Designing a minibinder against a Bacillota head-tail connector protein

The target is a head-tail connector protein from Bacillota: MTEWNDELKARLMTYCRIDVLEDRDEALLKDSYYSAVSYMEEAGIREPPAGTARRAKYDLCINALVLDEYDRRDVTITGTIVADNPSFRRKFNQLKHTSFRVSESDT

The starting binder is: MAATSRALISQLVYLLKLEEELEEAGLEEAAARVGEIGSRFMEILDSFMEFRAEWRRERRRRRQ

The two are predicted to dock like this:
């Protein structure tokens, strides 16, 4: 497991589109990272070796979980954006119609 | 939106777990096929999460 460090912080800030991270928000981002790692461990997935395709998928799961938690802190803004953007909702529904799914279902 | 993002993330997590379980069972070709499926799903999820992050940033910038 990769411990919290400045390189990891910078990567997560880039992924989450955070330009400036105040000290109080850094603690929350760090907690979000460790929560994401715990989620993967509960699913039985350990951090794969660097440079592997499996590691790339693992890293995306971590990044996506962190972004998801960070967005929830802005729930009013996030909720407004989704409600006011039919194009975003349409694109999202298109992803649910991939070859992996034969029927439209919301999760 | 968070519930839908969690569902997509869960699908990729399942594909990773399935790949590992198949490898542990000695089913290397099946594991490789699952790995290929996971890579394609990763591309889809990455695009969705990038779009979502860009929308959040634009909304915050406009409101400030």
């Amino acid at each position: 497991m990769t411990e919290w460090n400045d390189e990891l912080k910078a990567r997560l800030m880039t992924y989450c589109r955070i330009d400036v991270l105040e000290d109080r928000d850094e603690a929350l981002l760090k907690d979000s990272y460790y929560s994401a790692v715990s989620y993967m461990e509960e699913a039985g997935i350990r951090e794969p070796p660097a440079g592997t395709a499996r590691r790339a998928k693992y890293d995306l799961c971590i990044n996506a979980l962190v972004l998801d938690e960070y967005d929830r802190r802005d729930v009013t803004i996030t909720g407004t954006i989704v409600a006011d953007n039919p194009s975003f909702r349409r694109k999202f529904n298109q992803l649910k119609h991939t070859s992996f799914r034969v029927s439209e279902s919301d999760t | 939106m968070a519930a839908t993002s969690r569902a997509l993330i869960s699908q990729l997590v399942y594909l990773l777990k399935l790949e590992e379980e198949l490898e542990e069972a000695g089913l290397e070709e099946a594991a490789a096929r699952v790995g290929e499926i996971g890579s394609r799903f990763m591309e889809i999820l990455d695009s969705f999460m990038e779009f979502r992050a860009e929308w959040r940033r634009e909304r915050r910038r406009r409101r400030q």

All structures here are computer models, and every effect on binding is predicted from them rather than measured.

1. Problem: The first mutant carries A3E and E20I. Binder Ala3 has no lasting contact, and Glu20 only grazes target residues 44 to 46 and Arg54. What would you expect this to do to binding? Solution: Probably strengthen it. Glu3 stays unengaged, while Ile20 rests on target Ile45 and Arg54. A hydrophobic side chain plausibly suits that spot, though neither mutation is tried alone. Both carry forward into the reference, our best design so far.

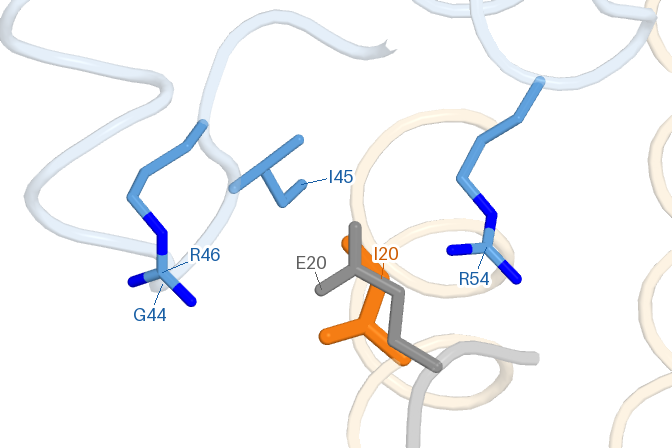
E20I beside target Ile45 and Arg54, with the old side chain gray, the new one orange and target residues blue. These views use one predicted model apiece and draw its polar contacts as dashes; a bond that most other predictions lack is treated as absent in the text.

2. Problem: Binder Met42 lies against target Ala56, Lys57 and Leu60, and binder Arg52 forms a salt bridge with Asp71. True or false: with M42F and R52H, predicted binding falls below the reference. Solution: True. His52 hydrogen-bonds to Asp71, Phe42 keeps only Leu60, and the binder shifts, breaking its Glu19 bridge to target Arg54. The rigid ring may fit poorly, but either mutation could be responsible.

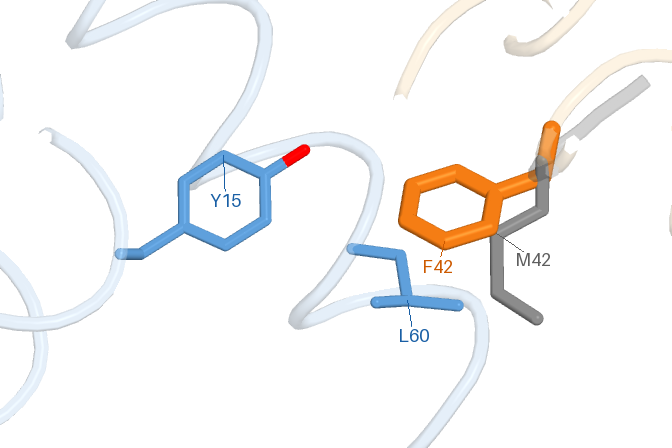
M42F with target Tyr15 and Leu60.

3. Problem: M42V again replaces the binder's methionine, while M49K replaces another that touches target Ala64 and Leu67. What would you expect from the pair? Solution: Expect much weaker binding. The binder moves, and Val42 holds only Leu60. Lys49 touches Tyr15 and Leu67 but sits near the target's Arg17, so charge repulsion may add to a poor fit at 42.

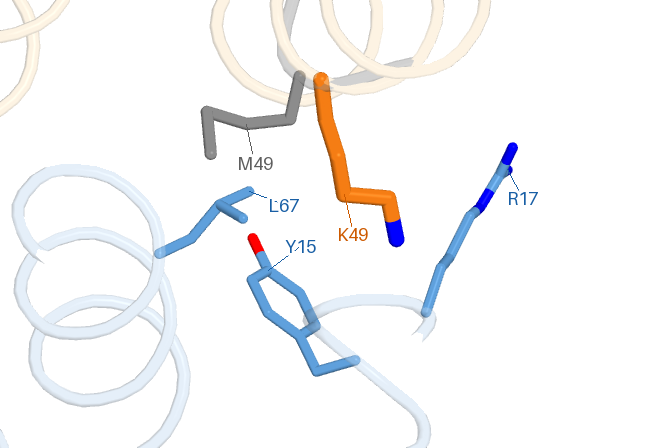
M49K with target Tyr15, Arg17 and Leu67.

4. Problem: Binder Leu12 nestles against target Lys57 and Cys61, and binder Glu23 pairs with Arg54. How would L12Y and E23D affect binding, if at all? Solution: They probably weaken it. Asp23 preserves the salt bridge, but Tyr12 loses Lys57, and binder Met42 loses Ala56 and Lys57. That suggests the tyrosine is too bulky, although it is not tested separately.

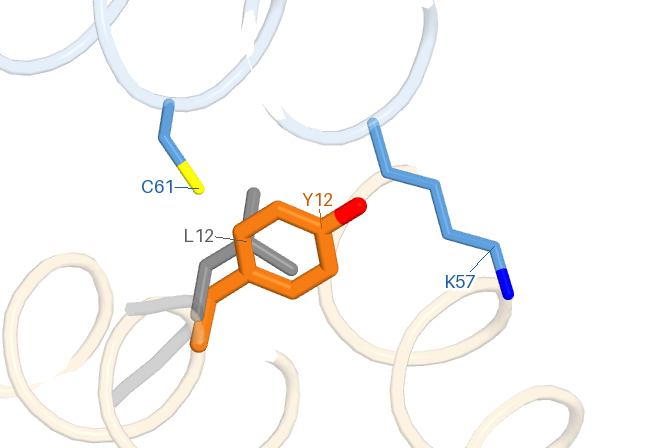
L12Y with target Lys57 and Cys61.

5. Problem: Binder Ala53, on the second helix, touches target Arg17. True or false: A53L leaves the modelled binding weaker than the reference's. Solution: False; it is predicted to bind better. Leu53 reaches target Cys16 and Leu67 as well as Arg17, and binder Glu50 gains a salt bridge to Arg17. Leucine likely covers nonpolar surface that alanine is too short to reach. This mutant becomes the reference.

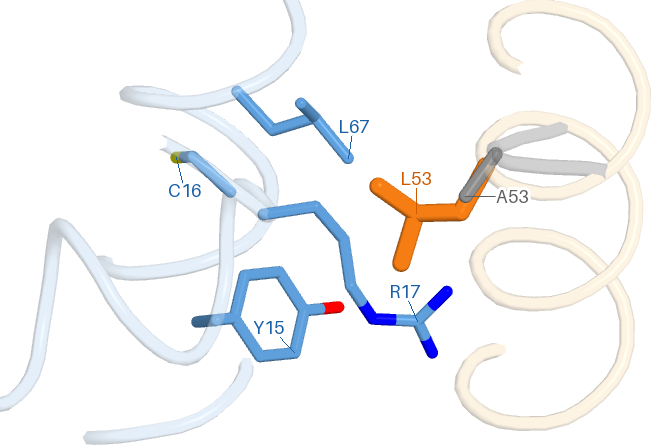
A53L among target Tyr15, Cys16, Arg17 and Leu67.

6. Problem: Binder Leu12 touches target Lys57 and Cys61, and binder Leu45 touches Leu60. What should we expect from L12F with L45F? Solution: Expect far weaker binding. Phe12 adds target Leu60 and Phe45 adds Ala64, but the binder shifts, with its Met42 losing Ala56 and its Met49 losing Ala64. The rings probably crowd this stretch of target helix.

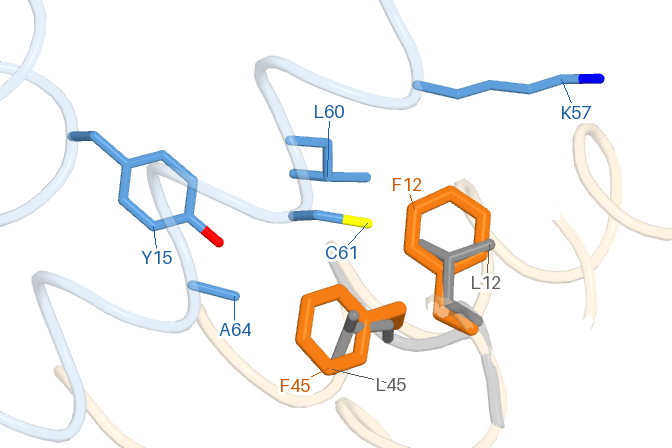
L12F and L45F near target Lys57, Leu60, Cys61 and Ala64.

7. Problem: Now L12F alone replaces the binder leucine beside target Lys57 and Cys61. What is its likely effect on binding? Solution: It is predicted to weaken it, though less than the double mutant, which implies that L45F adds its own cost there. Phe12 keeps both neighbors and gains Leu60, so the contacts do not explain the drop. Leucine's shape may simply fit better.

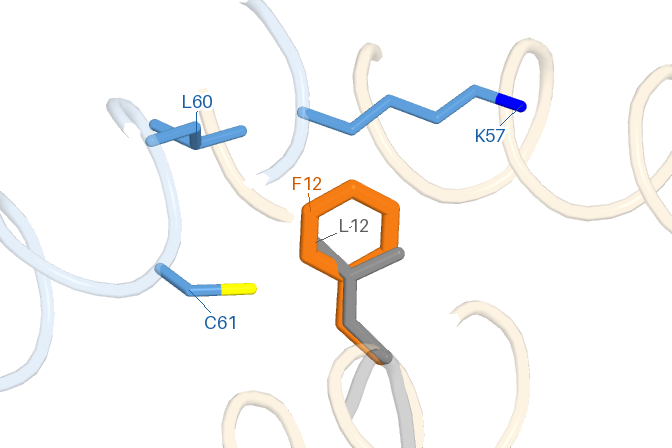
L12F with target Lys57, Leu60 and Cys61.

8. Problem: Neither Arg40 nor Glu54 of the binder holds a steady contact in the reference. True or false: R40K with E54D lowers predicted binding. Solution: False; it comes out about equal, and the reference stays. Lys40 remains unengaged. In a shifted pose, Asp54 bridges to target Arg17 while binder Glu50 lets go of it, apparently an even trade.

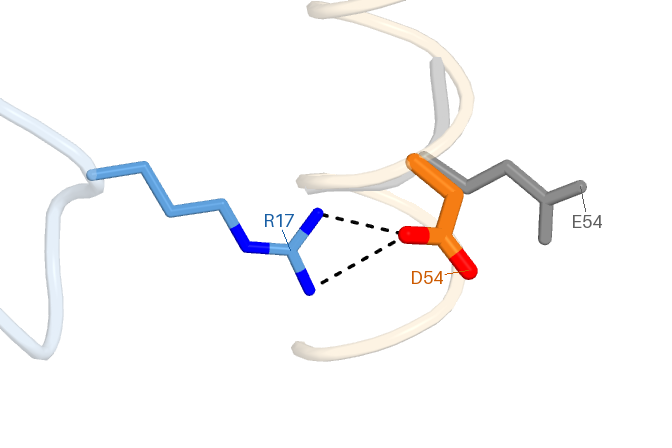
E54D with target Arg17.

9. Problem: Binder Lys17 brushes target Ala43 and Ile45, and binder Arg62 brushes Asn85. What would you expect from K17R and R62L? Solution: Expect roughly unchanged binding, so neither is kept. Arg17 of the binder settles on Ile45, and Leu62 finds no regular partner. Both positions seem peripheral.

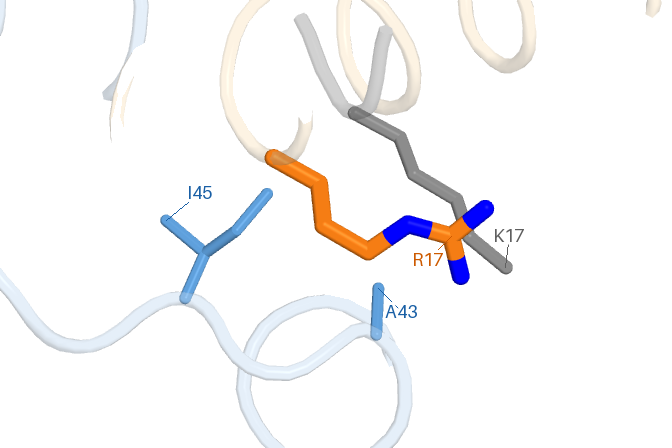
K17R with target Ala43 and Ile45.

10. Problem: Binder Trp55 leans on target Phe88. What, if anything, would W55Y do to binding strength? Solution: Probably nothing, and the reference stands. The binder shifts and the smaller Tyr55 has no consistent contact, which suggests that the tryptophan contributes little here.

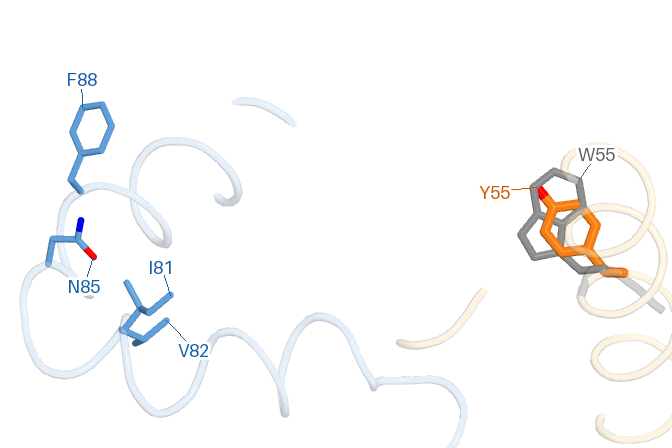
W55Y near target Ile81, Val82, Asn85 and Phe88.

11. Problem: Binder Arg57 sits near the like-charged target Arg17, while binder Arg63 has no stable contact. True or false: R57Y with R63Y is predicted to bind less well. Solution: False; it is modelled as binding about as well, and is not adopted. Tyr57 removes the charge without finding a partner, and Tyr63 touches target Thr80. Both are probably too exposed to matter much.

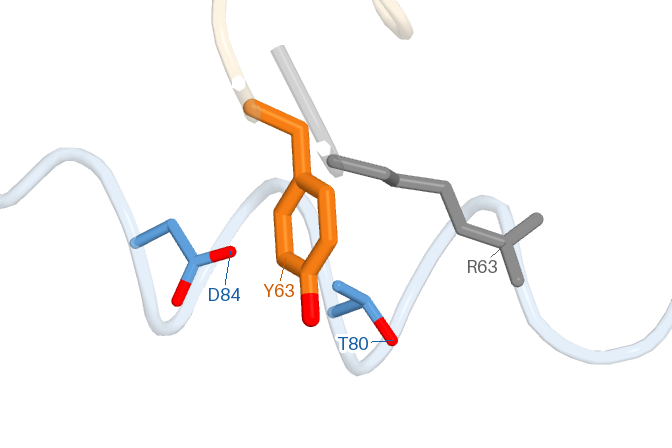
R63Y near target Thr80 and Asp84.

12. Problem: Binder Val13 fits against target Tyr39, Met40 and Cys61. What would you expect from V13L? Solution: Expect weaker binding. Leu13 keeps Tyr39 and Met40 and picks up Ala43 and Ile45, but loses Cys61. Leucine branches farther from the backbone than valine, which may direct its bulk away from the space beside Cys61.

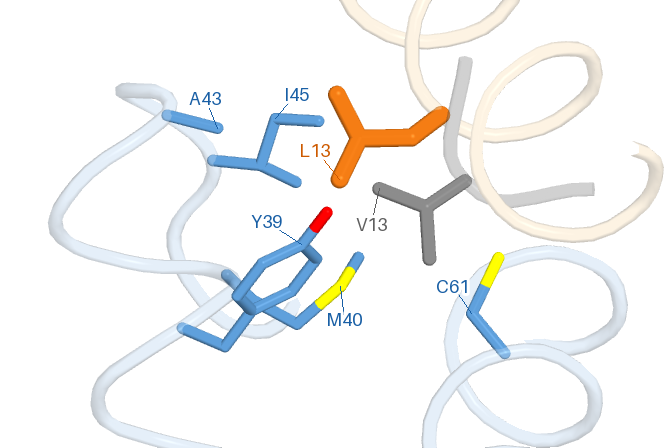
V13L among target Tyr39, Met40, Ala43, Ile45 and Cys61.

13. Problem: Binder Ile44 makes no lasting contact with the target. How would you expect I44M to affect binding? Solution: Probably very little, so the reference is unchanged. The pose moves, but Met44 is no more engaged than isoleucine, as would be expected outside the interface.

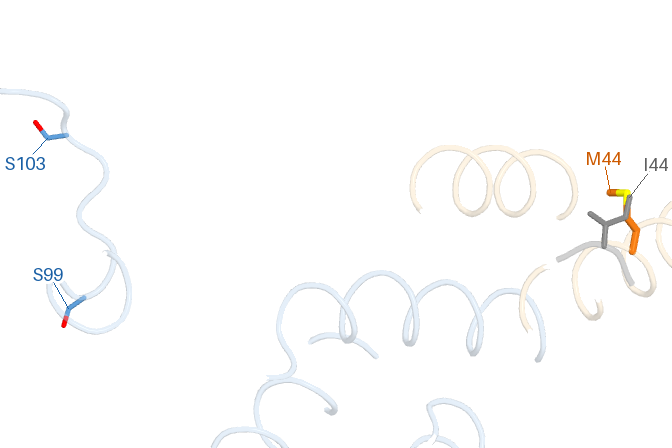
I44M with target Ser99 and Ser103.

14. Problem: M42I alone replaces the binder methionine that touches target Ala56, Lys57 and Leu60. True or false: predicted binding drops below the reference. Solution: True, by a wide margin. Ile42 retains only Leu60, and as the binder shifts, its Leu12 loses Lys57 and its Leu45 loses Leu60. Like valine, isoleucine branches right next to the backbone, and that bulk may disturb how the helix seats.

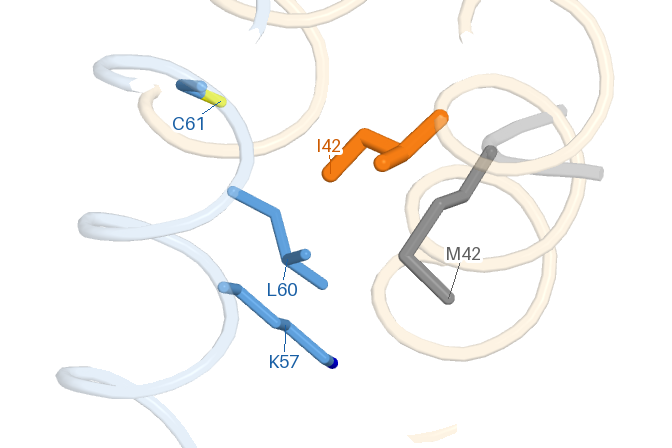
M42I with target Lys57, Leu60 and Cys61.

15. Problem: Binder Leu12 contacts target Lys57 and Cys61, and binder Glu19 forms salt bridges with Arg54 and Lys57. What would you expect from L12V with E19K? Solution: Expect much weaker binding. In a displaced pose, Val12 hardly reaches Cys61 and Lys19 only skims Lys57. Lost packing and a positive charge facing a positive patch probably both hurt, though their shares are unknown.

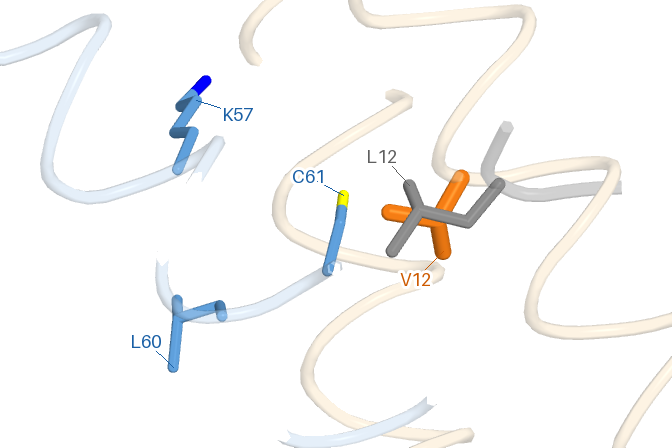
L12V with target Lys57, Leu60 and Cys61.

16. Problem: Binder Val13 touches target Tyr39, Met40 and Cys61, and binder Phe51 touches Phe92 and Leu95. What would V13I with F51K do to binding? Solution: Probably nothing much, and neither is retained. Ile13, branched like valine, keeps the same neighbors, while Lys51 has no steady contact in the shifted pose. Phe51 looks dispensable, unless the two effects cancel.

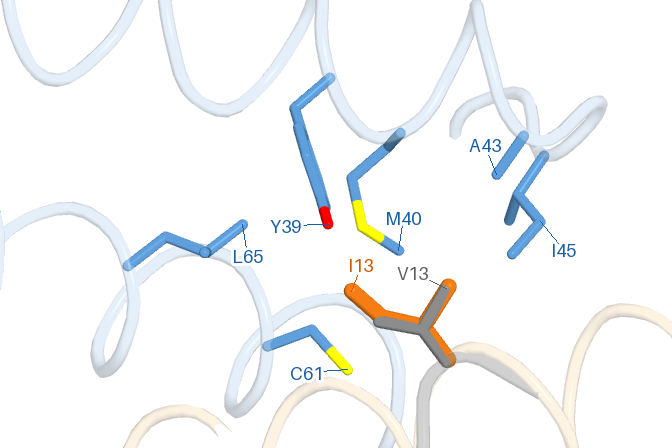
V13I among target Tyr39, Met40 and Cys61.

17. Problem: Binder Met42 rests on target Ala56, Lys57 and Leu60, and binder Arg52 bridges to Asp68 and Asp71. True or false: M42A with R52Y weakens predicted binding. Solution: False; the model has it binding better, and it becomes the reference. Ala42 only grazes Lys57 and Leu60. Tyr52 lies against Leu67 and hydrogen-bonds to Asp71, while binder Phe48 gains target Phe88 and binder Arg59 gains Thr80. Alanine may avoid crowding while tyrosine combines packing with a polar bond, but neither can be credited alone.

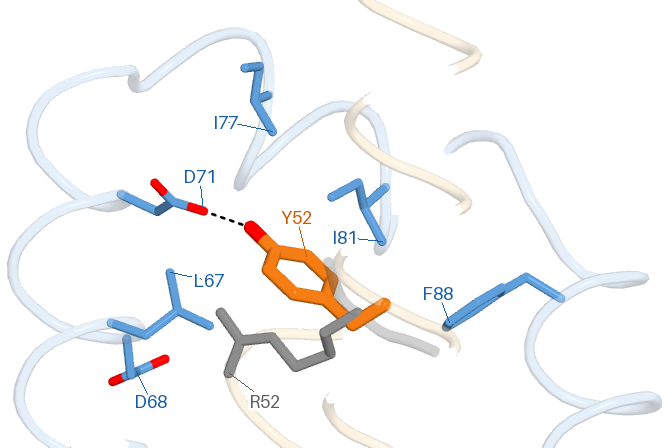
R52Y near target Leu67, Asp68 and Asp71.

18. Problem: Binder Arg56 hydrogen-bonds to the backbone of target Cys16 and forms a salt bridge with Asp71. What would you expect from R56M? Solution: Expect weaker binding. Met56 has no firm contact, the binder shifts, and its Phe48 and Arg59 lose their newly gained partners. Methionine cannot replace arginine's polar bonds, which probably anchor this end of the helix.

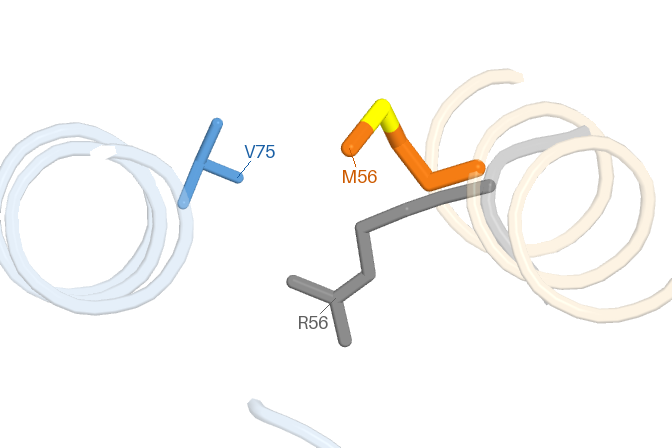
R56M with target Val75.

The best design overall is mutant 17, which carries A3E, E20I, M42A, R52Y and A53L. It has a confidently modelled interface and is predicted to bind far better than the starting binder.

Its sequence is: MAETSRALISQLVYLLKLEIELEEAGLEEAAARVGEIGSRFAEILDSFMEFYLEWRRERRRRRQ

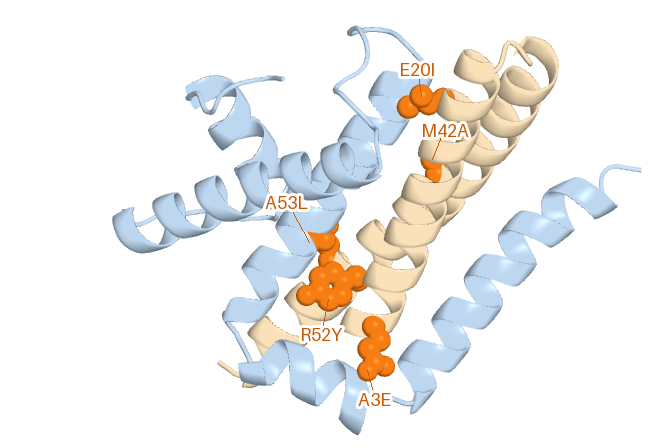
The final complex, with the target pale blue, the binder pale orange and side chains that differ from the start as orange spheres.

So what does this target want? On the binder's first helix, the predictions favor closely fitted aliphatic side chains: leucine at 12 against target Lys57 and Cys61, valine or perhaps isoleucine at 13, and probably isoleucine at 20 against Ile45. Acidic residues at 19 and 23 complement target Arg54, with 19 also reaching Lys57.

On the second helix, they favor leucine at 53 against target Arg17 and Leu67, and arginine at 56 for Asp71 and the Cys16 backbone. Alanine at 42 and tyrosine at 52 are favored as a pair. Binder Leu45, Phe48 and Met49 supply further hydrophobic packing, while positions 17, 40, 44, 51, 54, 55, 57, 62 and 63 appear to tolerate the substitutions tried.

The predictions argue against phenylalanine at 12, leucine at 13, isoleucine at 42 and methionine at 56. With less certainty, since these come in pairs, they also disfavor tyrosine or valine at 12, valine or phenylalanine at 42, phenylalanine at 45, and lysine at 19 or 49, near the target's own positive charges.